Nanobody substitutions against a protein adenylyltransferase

The target was a protein adenylyltransferase, possibly a single domain of it, with this sequence: MGFRKYKYNQIHRTSAMNLEELLRSRRAEILAIAEKYGVRNVRIFGSVARGEADDESDVDLLVEPMPGFTLLKSSAMSRELERLLGRRVDVVSERGLRERIRDRVLKEAVPL

The starting nanobody, numbered sequentially along its chain, was: QVQLQESGGGLVQPGGSLRLSCAASGRTSSGAEMSWFRQAPGKEREFVAVADRSDGSTFYADSVQGRFTVSRDDAKNTVYLQMNSLKPEDTAVYYCAILRLDKDGGYKFYWGQGTQVTVSA

All structures and binding outcomes described here came from computation, and none was measured.

1. The first round changed L to E at position 99 of the starting design, which served as the reference. This CDR3 leucine had packed against the target's R27 and L31. The predicted effect was strongly negative, and the substitution was dropped. The variant could not be placed reliably on the target. Although glutamate might have paired with R27, it probably put a charge where L31 needed a nonpolar neighbor.

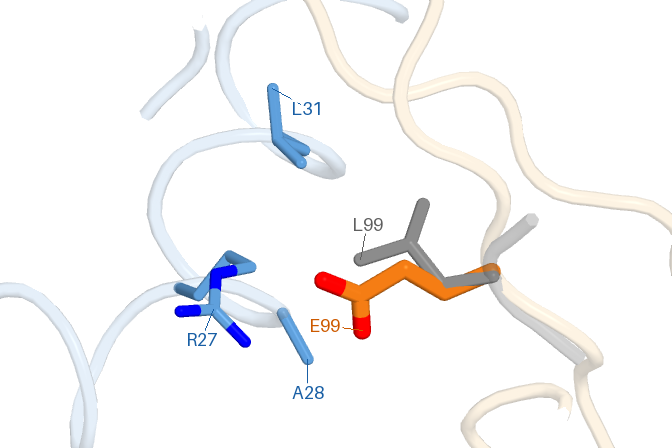
L to E at position 99, overlaid on the reference pose by target R27, A28 and L31, with the old side chain gray, the new one orange and target residues blue. Only one of the repeated predictions is pictured each time, with dashes for its possible hydrogen bonds; the description keeps to bonds found in a majority of the models.

2. Two substitutions came together, D to Y at position 52 in CDR2 and L to T at position 99. D52 had formed a salt bridge with target R27, while L99 lay against R27 and L31. Computed binding went down sharply, and neither was kept. No dependable binding mode emerged. Losing the bridge or putting a smaller, more polar residue beside target L31 could each have been responsible.

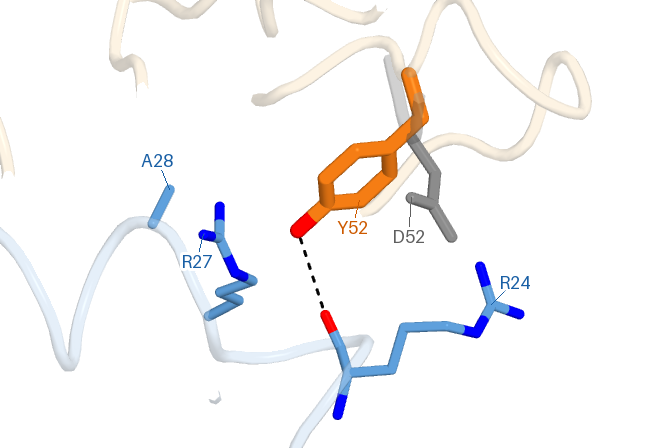
D to Y at position 52, with target R24, R27 and A28.

3. This round paired V to Y at position 50 with Y to V at position 107. V50 had only grazed target S25, whereas Y107 in CDR3 rested on target R27, L31, P111 and L112. The pair was predicted to impair binding severely and was discarded. The modelled placement became uncertain. Valine probably could not span the surface that tyrosine had covered, though crowding at position 50 was also possible.

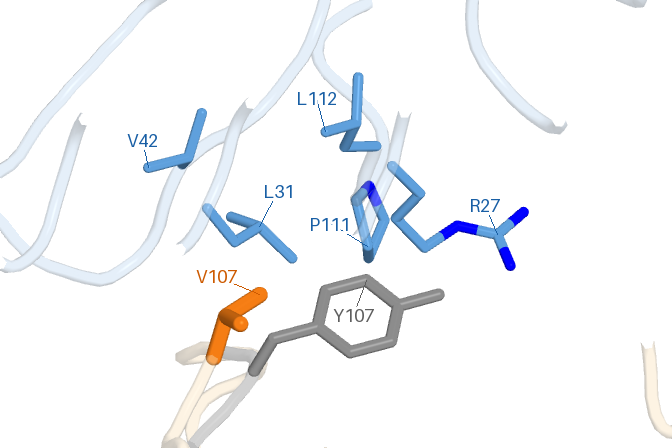
Y to V at position 107, overlaid on the reference pose by target R27, L31, V42, P111 and L112.

4. Next came S to R at position 57 and F to L at position 109. S57 in CDR2 had no lasting contact, and F109 in CDR3 packed against target A28, L31 and A32. Computed binding went up, and this variant became the reference. L109 kept all three contacts, the binder's W111 gained packing on target A32, and its Y107 lost touch with L31. R57 sat near the target's like-charged R24, hardly an obvious benefit. The smaller leucine may have let the binder settle against the helix, but the two substitutions shared one result.

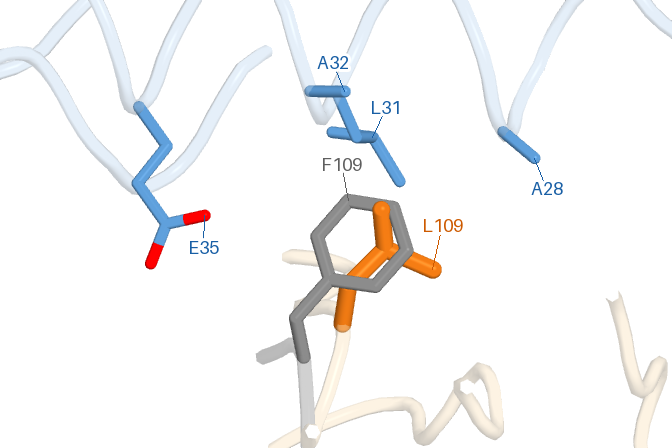
F to L at position 109, with target A28, L31, A32 and E35.

5. A single substitution followed, L to I at position 99, where leucine had touched target R27 and L31. It was predicted to improve binding and was carried forward. Isoleucine held both contacts and added target A28. Its size and nonpolar character match leucine's, so the gain probably came from shape, with the branch nearer the backbone filling the space beside that small alanine.

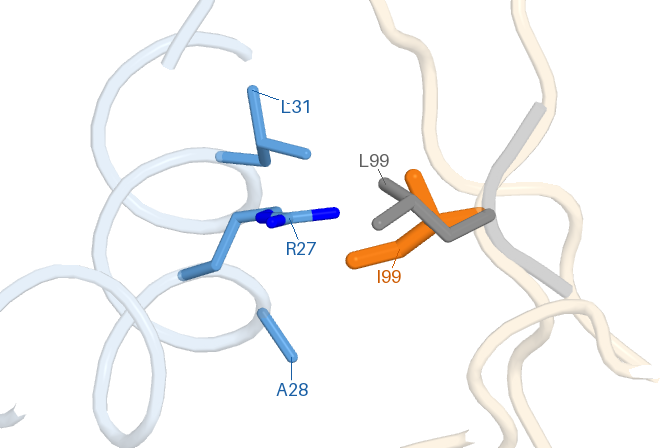
L to I at position 99, with target R27, A28 and L31.

6. This round changed R to Q at position 57 and G to K at position 105. In the current reference, R57 formed a salt bridge with target E21 while still near R24, and G105 brushed target R40 and N41. The variant was expected to be a weaker binder and was set aside. Q57 made no stable contact. K105 packed against R40 and gained a backbone-to-backbone hydrogen bond with N41, but brought its positive charge close to R40's. That repulsion, the lost bridge, or both probably outweighed the new contacts.

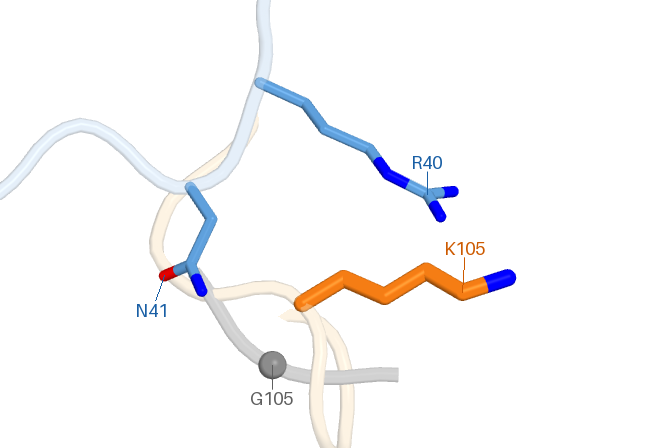
G to K at position 105, with target R40 and N41.

7. The substitutions were E to Y at position 33 in CDR1 and R to H at position 57. E33 had been salt-bridged to target R27, and R57 to target E21. Computed binding went down steeply, so the reference stood. The complex had no trustworthy arrangement. Tyrosine is neutral and histidine mostly so, which suggested that removing two charge pairs at once was too costly, without showing which mattered more.

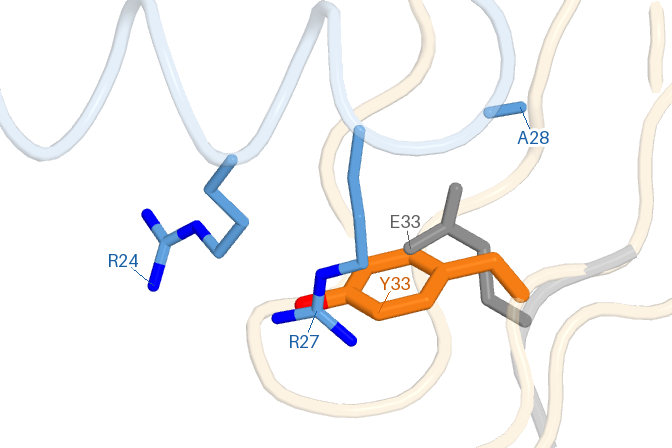
E to Y at position 33, overlaid on the reference pose by target R24, R27 and A28.

8. Both substitutions lay in CDR3, D to E at position 104 and L to Y at position 109. D104 had made only marginal contact with target R40, and L109 packed against target L31 and A32. The predicted effect was large and negative, and both were dropped. The variant's position on the target was unresolved. A bulky ring with a polar hydroxyl seemed a likelier problem than a slightly longer acid, but the round did not separate them.

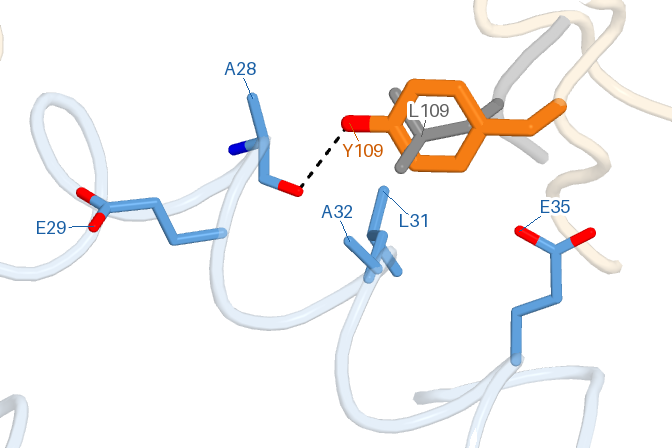
L to Y at position 109, with target A28, E29, L31, A32 and E35.

9. In CDR2, D to Y at position 52 was combined with F to L at position 59. D52 by now formed its salt bridge with target R24, and F59 lay against target S25 and R26. This variant was expected to be a stronger binder and became the reference. Y52 packed on S25 and hydrogen-bonded to its backbone, while L59 retained only R26. The smaller leucine may have left S25 free for the tyrosine, though neither substitution could be credited alone. The result also cast suspicion on T99 in round 2, albeit in a different background.

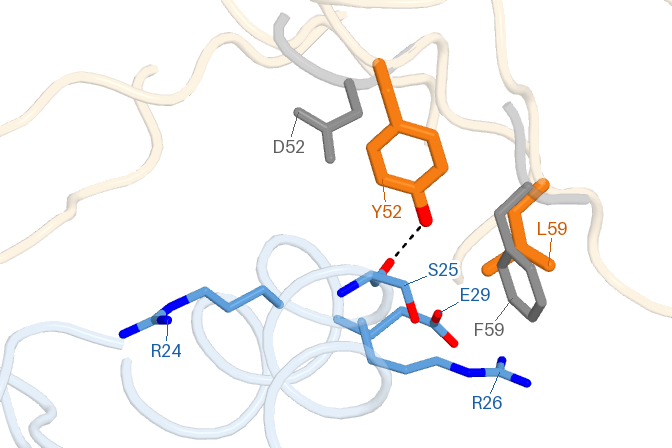
F to L at position 59 and D to Y at position 52, with target R24, S25, R26 and E29.

10. This round joined T to A at position 58 with Y to V at position 107. T58 had no persistent contact, while Y107 packed on target R27, P111 and L112. Together they were predicted to impair binding greatly, and neither was retained. No credible complex was obtained. Since only the tyrosine had been holding on to the target, its loss was the more probable cause.

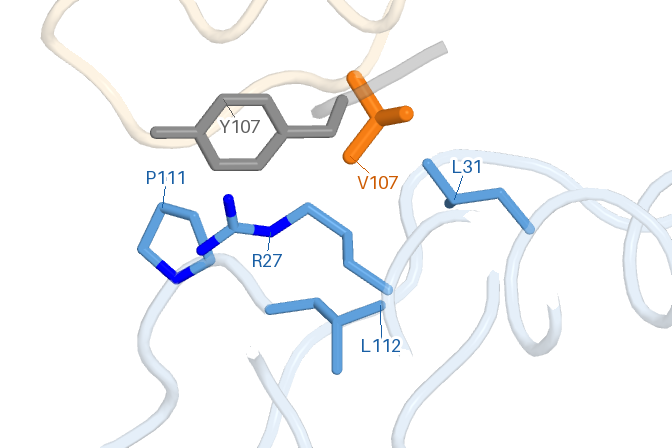
Y to V at position 107, overlaid on the reference pose by target R27, L31, P111 and L112.

11. Here A to G at position 32 of the binder accompanied Y to V at position 107. The CDR1 alanine had no regular contact, and Y107 had the same three target partners. Computed binding went far down, leaving the reference in place. The binding mode was again uncertain. Glycine could have loosened CDR1, but the recurring valine offered a simpler explanation.

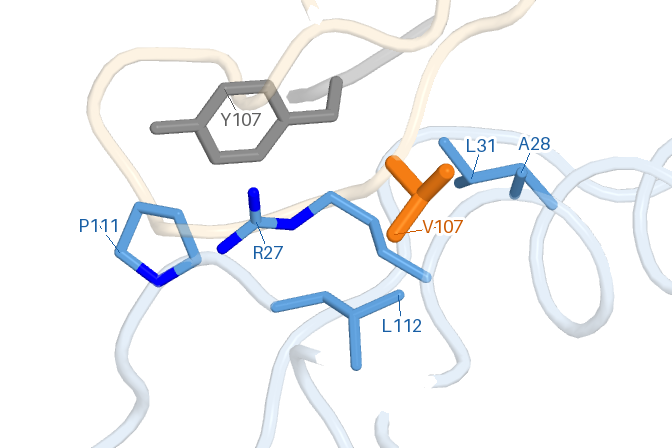
Y to V at position 107, overlaid on the reference pose by target R27, A28, L31, P111 and L112.

12. The next pair was D to E at position 102 and Y to V at position 107. D102 did not steadily engage the target, whereas Y107 linked target R27 to P111 and L112. The variant was expected to be a much weaker binder and was rejected. It could not be positioned with confidence. The exchange of acids preserved charge, so suspicion again fell on the missing ring.

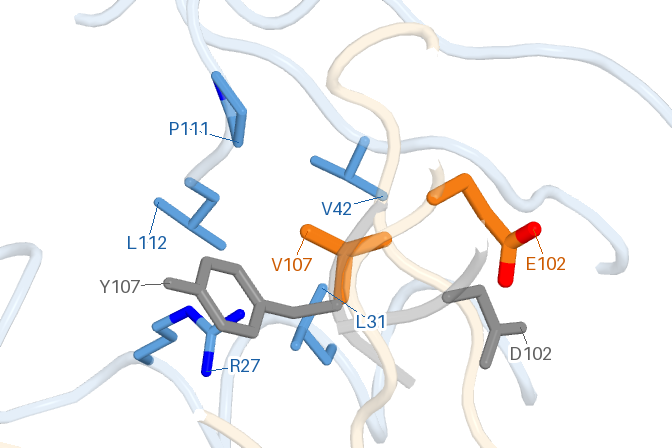
Y to V at position 107 and D to E at position 102, with target R27, L31, V42, P111 and L112.

13. This round made G to V at position 105 and Y to K at position 107. G105 had lightly touched target N41 and P111, and Y107 rested on target R27, P111 and L112. The predicted effect was heavily negative, and both were abandoned. No reliable placement was found. Lysine has length but no flat face, and its charge may have been repelled by R27. Valine could also have strained a loop that relied on glycine's flexibility.

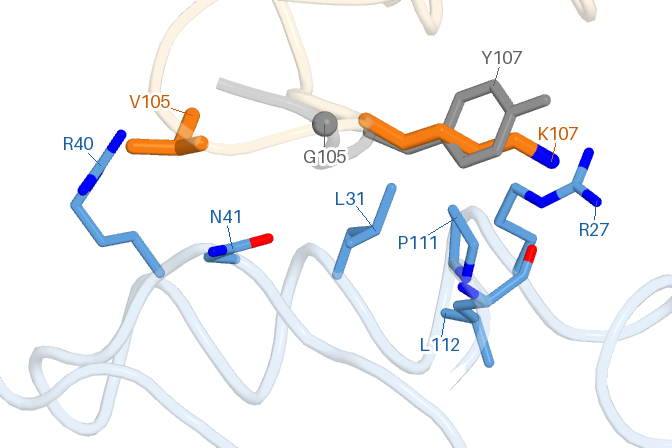
Y to K at position 107 and G to V at position 105, overlaid on the reference pose by target R27, L31, R40, N41, P111 and L112.

14. The substitutions were S to R at position 35 and L to Y at position 59. S35 had just reached target A28, and L59 packed against target R26. Computed binding went down by a wide margin, and the reference was kept. The modelled complex was unreliable. Arginine may have been too large for the space by A28, or a ring at position 59 may have competed with the binder's Y52 for room.

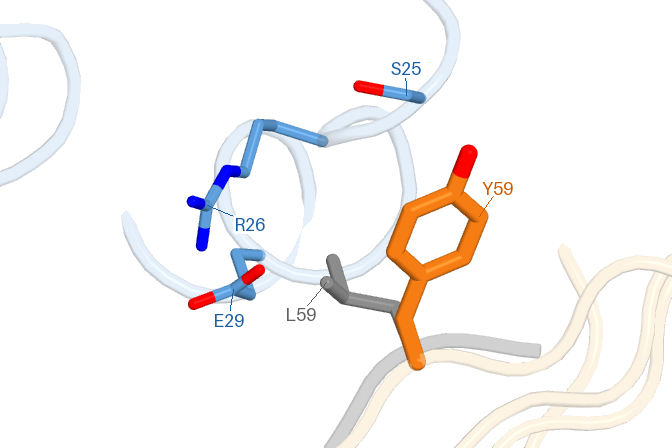
L to Y at position 59, overlaid on the reference pose by target S25, R26 and E29.

15. Y to V at position 107 was then made alone, removing the ring that lay on target R27, P111 and L112. It was predicted to impair binding drastically and was not adopted. The binder again lacked a well-defined place on the target. This substitution was thus enough to account for rounds 10 to 12, and probably round 3. Nonpolar character alone was insufficient, presumably because valine could not reach from the target's helix to its C-terminal residues.

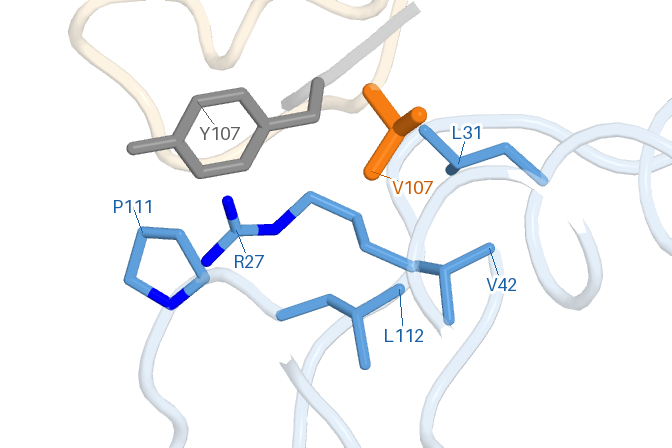
Y to V at position 107, overlaid on the reference pose by target R27, L31, V42, P111 and L112.

16. T to A at position 58 was also made alone, at a residue with no sustained target contact. Computed binding stayed about level, and the reference kept its threonine. Alanine made no stable contact either. This side chain appeared to matter little, which supported attributing the loss in round 10 to position 107.

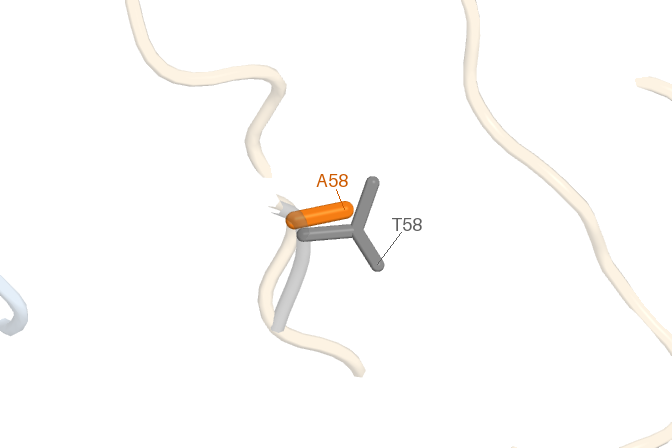
T to A at position 58, with no target residue close enough to draw.

17. This round combined R to S at position 57 with L to W at position 59. R57 had paired with target E21, and L59 had rested on target R26. A far weaker binder was expected, and neither substitution was kept. No convincing binding mode remained. Serine gave up the salt bridge, but the starting design had been modelled in place with S57, so crowding by the large tryptophan was a plausible additional cause.

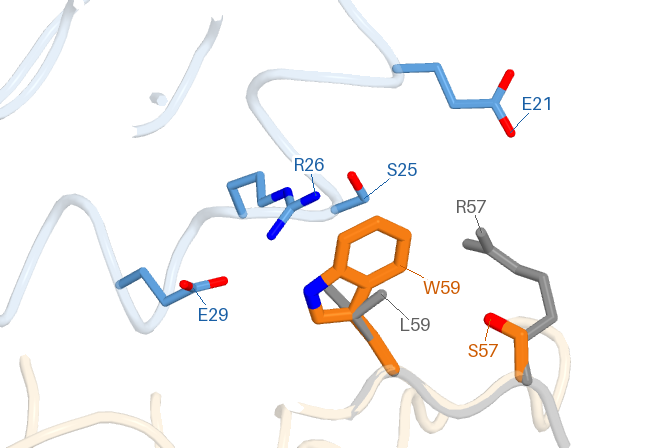
L to W at position 59 and R to S at position 57, overlaid on the reference pose by target E21, S25, R26 and E29.

18. L to F at position 109 restored the original residue where leucine packed against target A28, L31 and A32. The predicted effect was strongly negative, so leucine stayed. The variant had no dependable placement, even though F109 had made those same contacts in the starting design. The intervening substitutions, perhaps I99 on the same target patch, may have left too little room for a ring. This showed that leucine mattered in this background, without settling its share of the gain in round 4.

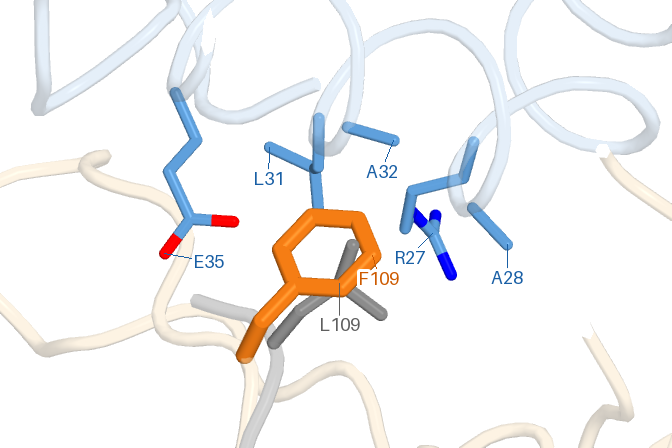
L to F at position 109, overlaid on the reference pose by target R27, A28, L31, A32 and E35.

The best design overall came from round 9 and carried Y52, R57, L59, I99 and L109. It had a confidently modelled interface and was expected to be a much stronger binder than the start. Its sequence was: QVQLQESGGGLVQPGGSLRLSCAASGRTSSGAEMSWFRQAPGKEREFVAVAYRSDGRTLYADSVQGRFTVSRDDAKNTVYLQMNSLKPEDTAVYYCAIIRLDKDGGYKLYWGQGTQVTVSA

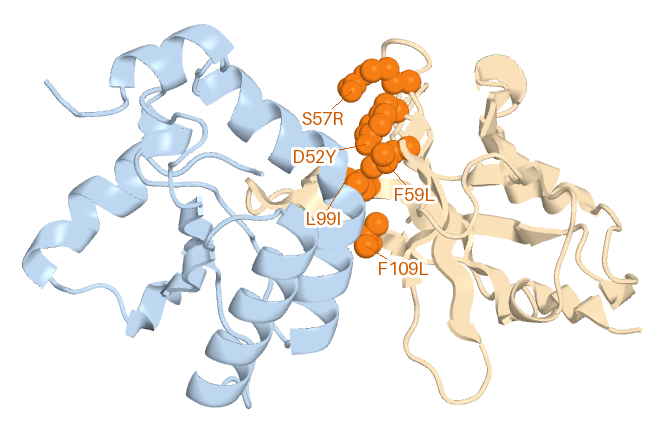
The whole final complex, with the target pale blue, the binder pale orange and the side chains that differ from the start as orange spheres.

The predictions favored close nonpolar packing on the target's helical face around A28, L31 and A32. Medium-sized aliphatic side chains suited it, with isoleucine at binder position 99 and leucine at 109. The binder's Y107 covered target R27, P111 and L112, and no replacement tried was tolerated. These three positions had the clearest support, because each was tested alone.

In CDR2, the favored combination was Y52 against target S25 and its backbone, with the smaller L59 against R26. Salt bridges surrounded the packing, joining binder E33 to target R27, R57 to E21, D104 to R40 and E44 to K36, although E44 also lay near the target's like-charged E80. None of these bridges was tested in isolation. In the unchanged framework, F37 packed on target A28 and A32, F47 packed on E29, and W111 hydrogen-bonded to E35.

The predictions argued against an acid at binder position 99, valine at 107, and a ring at 109 once the other substitutions were present. Less certainly, since these came only in pairs, they disfavored threonine at 99, lysine at 105 or 107, large rings at 59 alongside Y52, bulky residues at 35 or 50, and giving up the charges at 33 and 57.